The target was TsaB from Candidatus Limadaptatus, the dimerization subunit of the tRNA threonylcarbamoyltransferase complex. The site was a largely helical surface with hydrophobic side chains flanked by charged ones.

Target sequence, possibly a single domain: MNILYLDTSQNVLTAGVLKGAENFPRSVDAGKNGHTRIILSEIDAALKEAGLDVSEIDAVAAVTGPGSFTGIRIGAATASALCRGTGAAKIAVTEFEIIAYNRAKAYAAVEAGRGNLYFAECEDGVPVRTGFIPAEEREGAEREHTFLFSPSGGRADTLARIAAEKAARGDFVTAFEPFYMRKSQAERNANEV

Starting 63-residue minibinder: DEEEEDLKLLEEFKEAVEKAAKENPGWARLFPDLIEEFIKEFNLEGATEEVYEEIKKFLKKLK

Predicted complex (target, then binder):
């Protein structure tokens, strides 16, 4: 099975390929705003390194967040288009699953801006409870729990392993559902008073 | 602001698609899907009529 895995949720952009058990990772610092410019060329480079045409991809894994608003949008759109154009299956991976991978129990956290936190209580790498901690409550929460903000191993390798495991058990989604740190323009307009 | 950022992203993505087409003709069949999914994502962001017309013109160039 050939899996393309994409992480556009961070300043470092990952576009890698699993060709069966063989891993062809690519990670590059796209900066805060560089994802749009380089995502297609990085995917193409990863496919070339693996000796694959884009039509040979069986699944696309994409990081759905929480994370960079702009980066997740670009990644979700690109992954969706690839799946539509190739017939590849969709694999969704949350930031919490990356952070909690290969840990029996973890409180995974992502900065939500202005000192706020998104968190997930995870068991065996699976979020079982999610929530939000306002900045003013963060110090107290950090005294009660050790929050983890990154995976124990390399990010790209962790994403590749999760993607392979989900593919092996048929854990596919029908649509990517990005978790944005910001709501869409329409949602922001509707919810403001 | 968000609309201005969305317009910049659309321009950057259009340039990336154009560059990909020049560098690897094997991507050509995916370009309509790439552009349409990008438009769909930005429709949720309230993209303007001008942005839609610009993207339509761009899609005609990718034939």
């Amino acid at each position: 099975m050939n899996i393309l895995y994409l992480d556009t949720s961070q300043n470092v952009l990952t576009a890698g390929v699993l060709k069966g058990a063989e891993n062809f990772p690519r990670s590059v610092d796209a900066g805060k705003n560089g994802h749009t410019r380089i995502i297609l060329s990085e995917i193409d480079a990863a496919l070339k390194e693996a000796g694959l045409d884009v039509s040979e991809i069986d699944a696309v894994a994409a990081v759905t967040g929480p994370g960079s608003f702009t980066g997740i949008r670009i990644g979700a759109a690109t992954a969706s288009a690839l799946c539509r154009g190739t017939g590849a299956a969709k694999i969704a991976v949350t930031e919490f699953e990356i952070i909690a991978y290969n840990r029996a129990k973890a409180y995974a956290a992502v900065e939500a801006g202005r000192g706020n936190l998104y968190f997930a209580e995870c068991e065996d790498g699976v979020p079982v409870r999610t929530g939000f901690i306002p900045a003013e409550e963060r110090e107290g929460a950090e005294r009660e729990h050790t929050f983890l903000f990154s995976p124990s191993g390399g990010r790209a390798d962790t994403l590749a392993r999760i993607a392979a495991e989900k593919a092996a058990r048929g854990d596919f989604v029908t649509a990517f559902e990005p978790f944005y740190m910001r709501k869409s323009q329409a949602e922001r307009n509707a919810n403001e008073v | 602001d968000e609309e201005e950022e969305d317009l910049k992203l659309l321009e950057e993505f259009k340039e990336a698609v154009e560059k990909a087409a020049k560098e690897n003709p094997g991507w050509a069949r995916l370009f309509p899907d790439l552009i349409e999914e990008f438009i769909k994502e930005f429709n949720l962001e309230g993209a303007t009529e001008e942005v839609y017309e610009e993207i339509k013109k761009f899609l005609k160039k990718l034939k």

All structures and effects here were computed by comparing modelled interfaces, and none was measured. The binder's first helix lay along target T36, R37 and L40, while its second reached from target V54 and G85 to R73. Each mutant was built from the best design so far and compared with it.

The first swap was A20V, in the binder's first helix, where the alanine touched target L40. The predicted effect was strongly positive, and V20 was kept. Valine held that contact, while binder V17 and W27 also reached target L40, suggesting that the added bulk tightened a hydrophobic cluster.

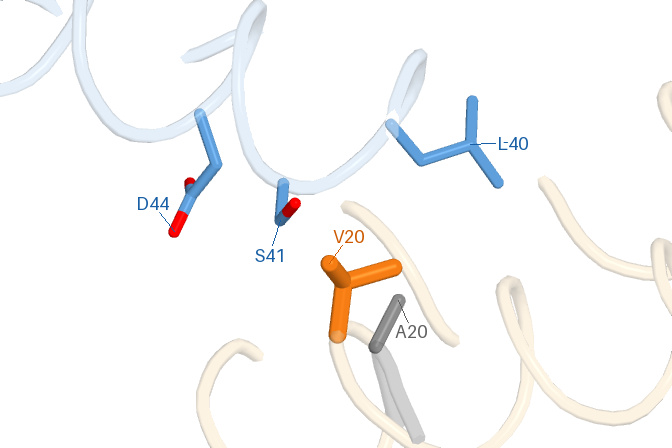
A20V beside target L40, S41 and D44, with the old side chain gray, the new one orange and target residues blue. Here and below, any dashes link polar atoms that lie close in one sampled model; some don't hold up in repeat predictions, and the text doesn't count them.

A16N and V17T came next, replacing residues that rested against target R37 and L40, respectively. The pair came out ahead in the prediction and was carried forward. N16 hydrogen-bonded to the target backbone at R37, I39, L40 and S41, and T17 stayed against target L40. An amide suits exposed backbone and may explain the gain, though neither swap was tested alone.

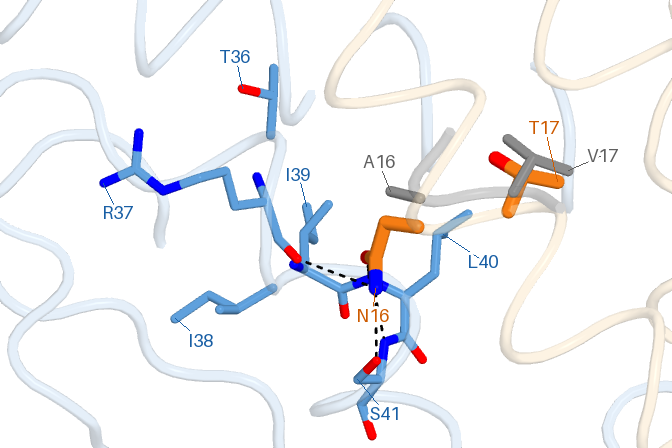
A16N and V17T with target residues T36 through S41.

In the second helix, E36W replaced a glutamate that formed a salt bridge with target R84. This was expected to hurt, so it was dropped. The tryptophan found no lasting partner, apparently giving up a charge pair for nothing.

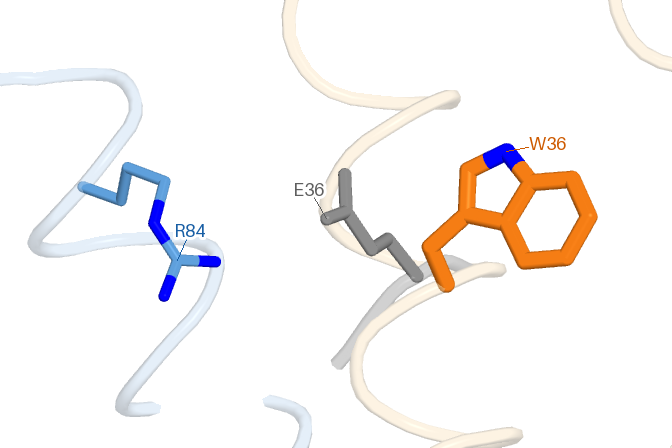
E36W near target R84.

F13Y added a hydroxyl to a first-helix ring nestled against target T36, I39 and L40. The predicted ranking hardly moved, and F13 stayed. Tyrosine kept those contacts and hydrogen-bonded to target T78, a gain perhaps offset by the cost of shedding water from the hydroxyl.

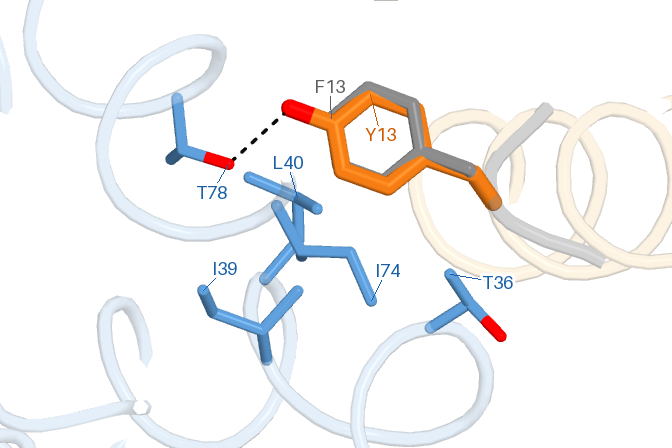
F13Y among target T36, I39, L40 and T78.

G26S and E41M altered the second helix, where G26 grazed target V54 and E41 lay against target R73 and A77. The mutant came out level in the prediction and was not kept. S26 hydrogen-bonded to target D53, and M41 extended to target A76 and P178, but the extra contacts brought no net benefit.

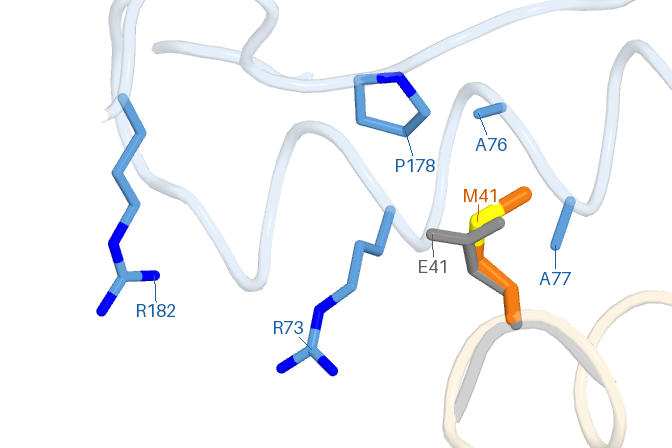
E41M with target R73, A76, A77 and P178.

L9A and L34I changed a leucine touching target T36 and another, in the second helix, touching target L40, T78 and A81. They were predicted to destabilize the complex greatly and were discarded. A9 scarcely reached its partner, and I34 retained only target A81. Lost hydrophobic packing was the likely cause, with the shorter alanine and differently branched isoleucine both possible contributors.

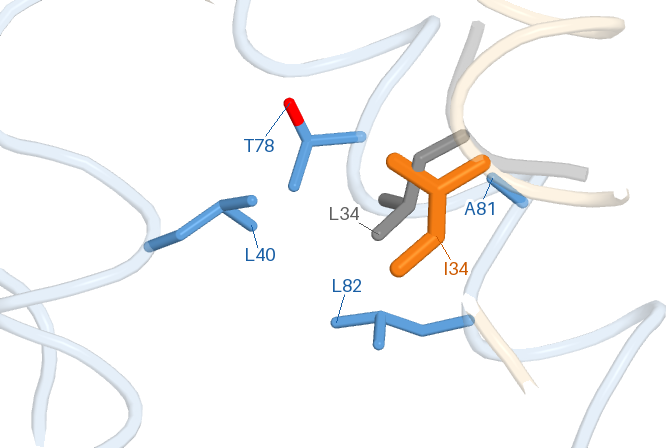
L34I beside target L40, T78, A81 and L82.

E36L and F38S replaced the glutamate paired with target R84 and a second-helix ring touching target T36. The mutant ranked far worse and was set aside. The model could not place it reliably, so no new contacts could be read. Losing the charge pair, the aromatic bulk or both may have been responsible.

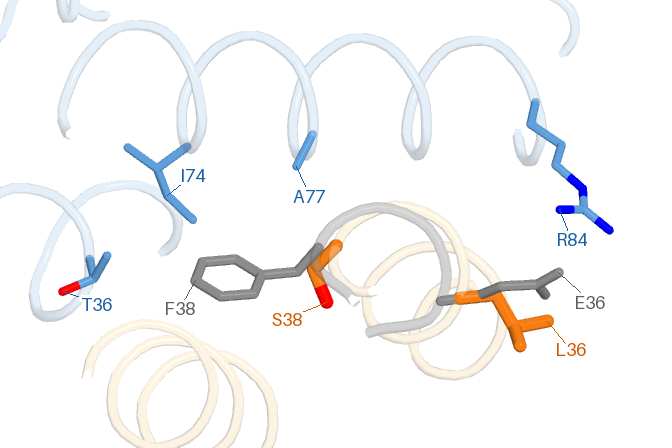
F38S and E36L with target T36, I74, A77 and R84.

E36D shortened that same acidic partner of target R84, alongside T48K at a third-helix position with no persistent target contact. Together they were predicted to stabilize the complex, and both joined the best design so far. D36 kept the salt bridge and lay against the arginine, while binder E41 gained a salt bridge to target R73. K48 on the binder stayed off the interface, making the aspartate the more obvious explanation, although an indirect effect of the lysine remained possible.

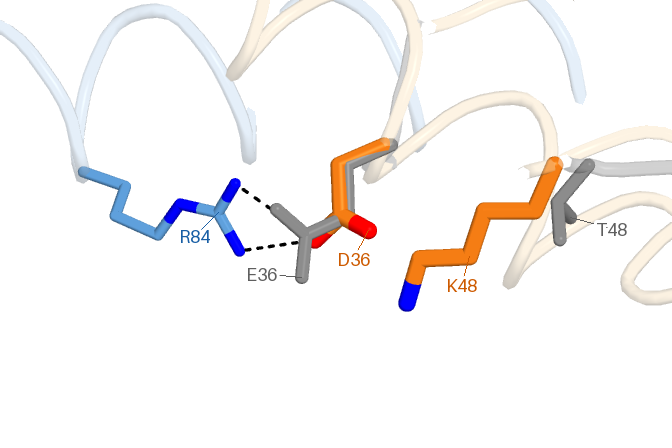
E36D and T48K with target R84.

F13Y returned with N24S, changing the ring against target T36, I39 and L40 and a loop asparagine hydrogen-bonded to target D53. The predicted effect was neutral, and neither was retained. Y13 again bonded to target T78 but left target L40, while S24 only brushed target D53. The loop's hydrogen bond seemed dispensable.

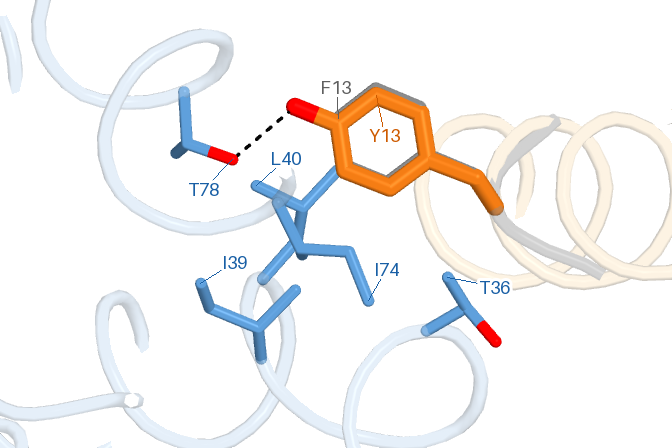
F13Y with target T36, I39, L40 and T78.

F38Y and F42W enlarged two second-helix rings, the former touching target T36 and the latter target T70, R73 and I74. This mutant fell far behind in the prediction and was dropped. Y38 moved to target A77 and T78, hydrogen-bonding to the threonine, and W42 reached target T36, which binder E12 and F13 no longer rested against. The larger rings may have crowded the first helix.

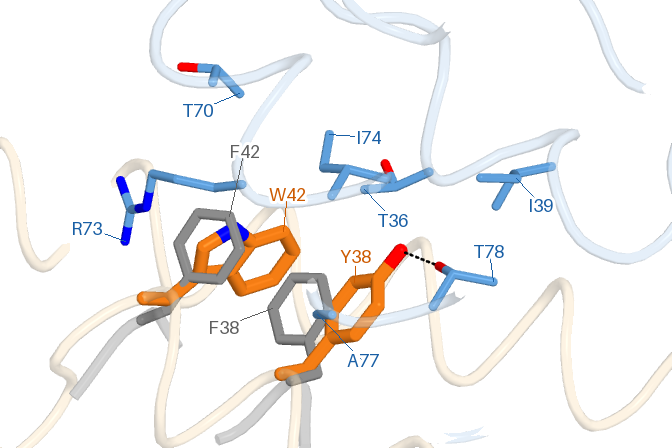
F42W and F38Y among target T36, R73, I74, A77 and T78.

V20K and E41S followed. V20 sat against target L40 and D44, while E41 touched target R73 and A77, with a salt bridge to the arginine and a hydrogen bond to target Y180. The predicted effect was negative, and the pair was rejected. K20 paired with target D44 but left target L40 and approached the like charge of target K48. S41 on the binder kept only a backbone hydrogen bond to target R73, and binder N16 lost some of its own. Disruption around target L40 was a plausible cause, though the serine could have contributed.

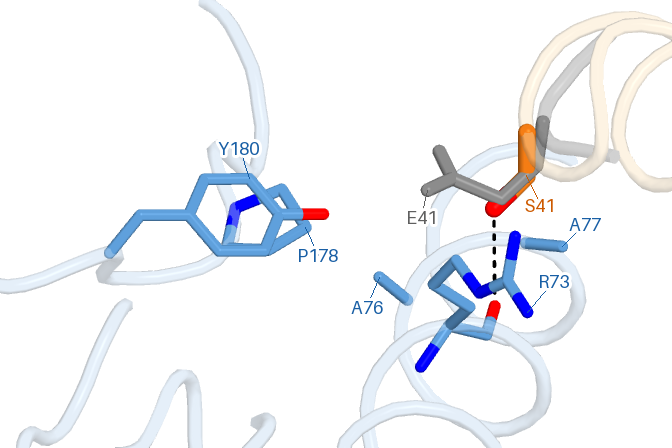
E41S near target R73, A77 and Y180.

P32R and E41T replaced a second-helix proline at the fringe of target R84 and the glutamate bonded to target R73 and Y180. The ranking was essentially unchanged, so neither was adopted. R32 remained peripheral, and T41 still touched target R73 and A77 without the polar bonds. Packing may therefore have mattered more than charge at this position.

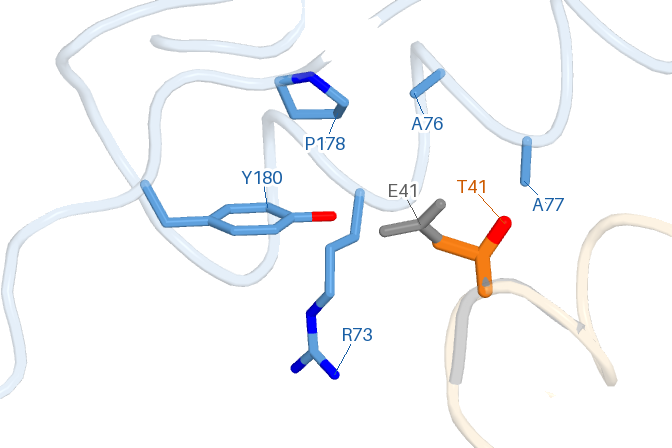
E41T with target R73, A77 and Y180.

E2R and E12K reversed two first-helix charges. E2 had no regular partner, whereas E12 hydrogen-bonded to target T36 and formed a salt bridge with target R37. The swaps were expected neither to help nor to hurt, and were not kept. R2 and K12 sat near the like charges of target R73 and R37, respectively, though K12 still touched target T36 and R37. Water may have screened the repulsion.

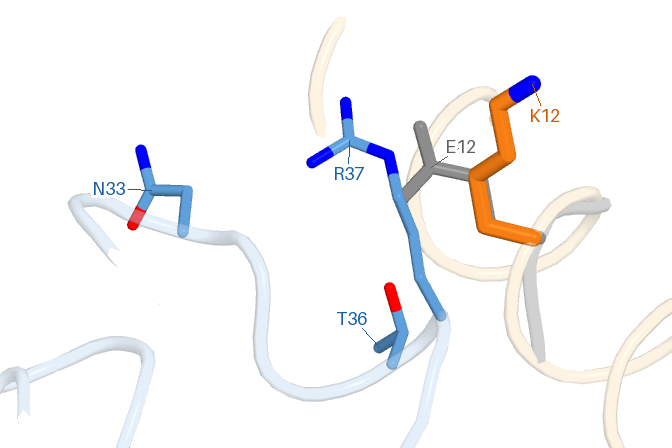
E12K beside target N33, T36 and R37.

F13Y was then tried alone on the updated design, again changing the ring against target T36, I39 and L40. It tied in the prediction, and phenylalanine remained. Tyrosine gained the bond to target T78 and lost touch with target L40, apparently an even trade.

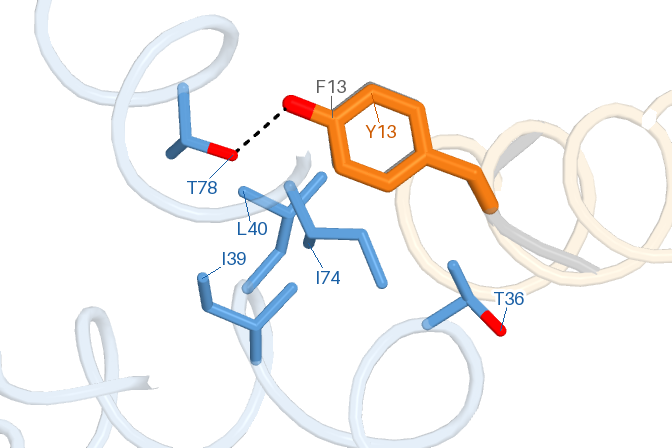
F13Y alongside target T36, I39, L40 and T78.

W27A and E37D shortened two well-connected second-helix residues. W27 touched target L40, I43, V54 and L82 and hydrogen-bonded to target D44, while E37 lay across target A77, S80 and A81 and paired with target R84. The predicted effect was severely negative, and both were discarded. No dependable binding arrangement emerged. Removing the large indole was the likelier cause, but the shorter acid could not be cleared.

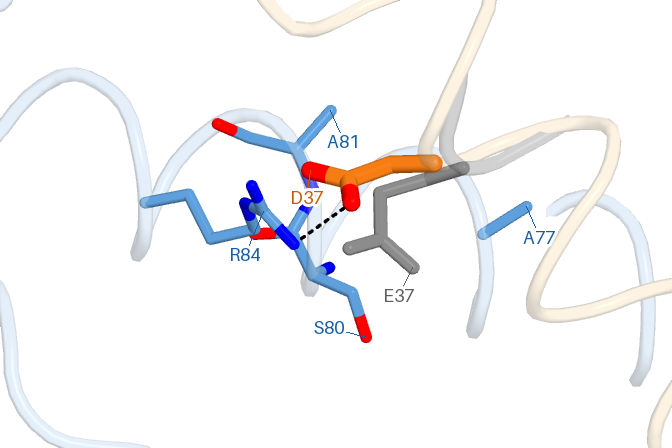
E37D with target A77, S80, A81 and R84.

E2D and D33M changed a glutamate free of the target and a second-helix aspartate that touched target A81 and paired with target R84. The mutant ranked about the same and was passed over. D2 remained unengaged, and M33 lay against target R84 and G85, perhaps making up for the lost salt bridge through nonpolar contact.

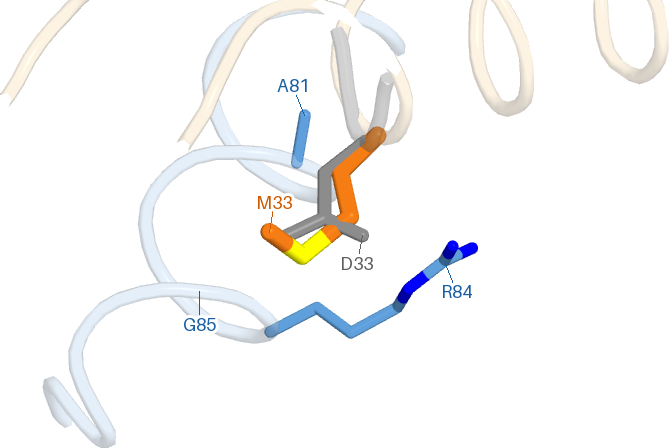
D33M beside target A81, R84 and G85.

D33W and F38L replaced that same partner of target A81 and R84, along with the ring touching target T36. They were expected to hurt badly and were dropped. W33 covered target A81, R84 and G85, while L38 made no sustained contact. Since methionine had been tolerated at position 33, suspicion fell on the loss of F38, although tryptophan's bulk could also have interfered.

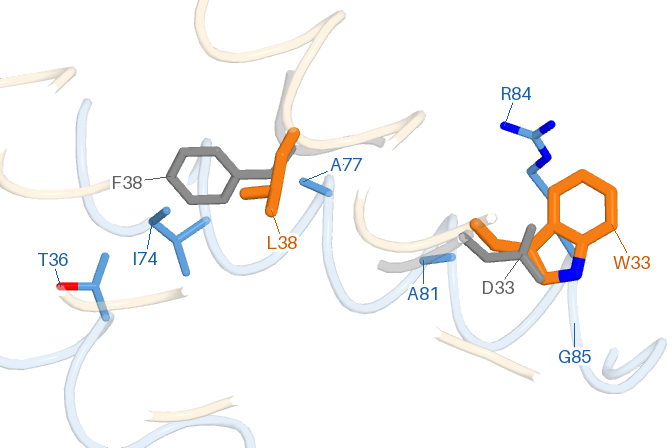
D33W and F38L with target T36, A81, R84 and G85.

L30K and E41Q changed a second-helix leucine against target V54, G85 and T86, and the glutamate bonded to target R73 and Y180. The mutant came out far behind in the prediction, without a trustworthy placement, and was rejected. Other uncharged residues had been tolerated at position 41, so putting a charge into the leucine's largely nonpolar setting was the more probable cause.

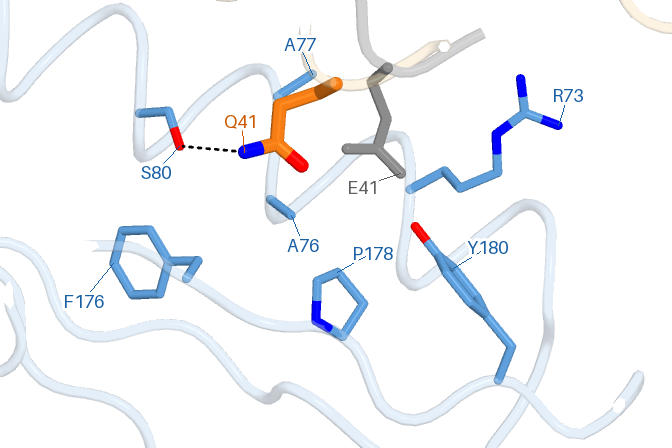
E41Q near target R73, A77 and Y180.

The best design overall carried A20V, A16N, V17T, E36D and T48K. It ranked far better than the start and had a confidently modelled interface.

Final sequence: DEEEEDLKLLEEFKENTEKVAKENPGWARLFPDLIDEFIKEFNLEGAKEEVYEEIKKFLKKLK

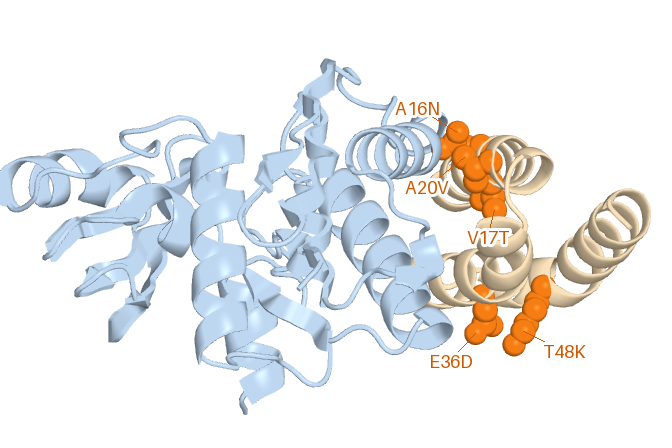
The whole final complex, with the target pale blue, the binder pale orange and side chains that differ from the start as orange spheres.

For this target, the predictions favored a hydrophobic cluster around its L40, built from binder F13, V20, W27 and L34, with valine at 20 the clearest individual gain. They also favored binder N16, introduced with T17, against the target backbone from R37 to S41, and an acid at binder position 36 facing target R84, where D33 and E37 added further salt bridges. Binder L30 near target V54, F38 near target T36 and F42 near target I74 appeared worth preserving, though each was changed only in paired swaps. Binder positions 2, 12, 13, 33 and 41 tolerated some substitutions without predicted benefit. The predictions argued against shrinking or reshaping the core hydrophobic residues, enlarging the rings at 38 and 42 together, and placing lysine at 20 or 30, and an added hydrogen bond alone did not ensure a better ranking.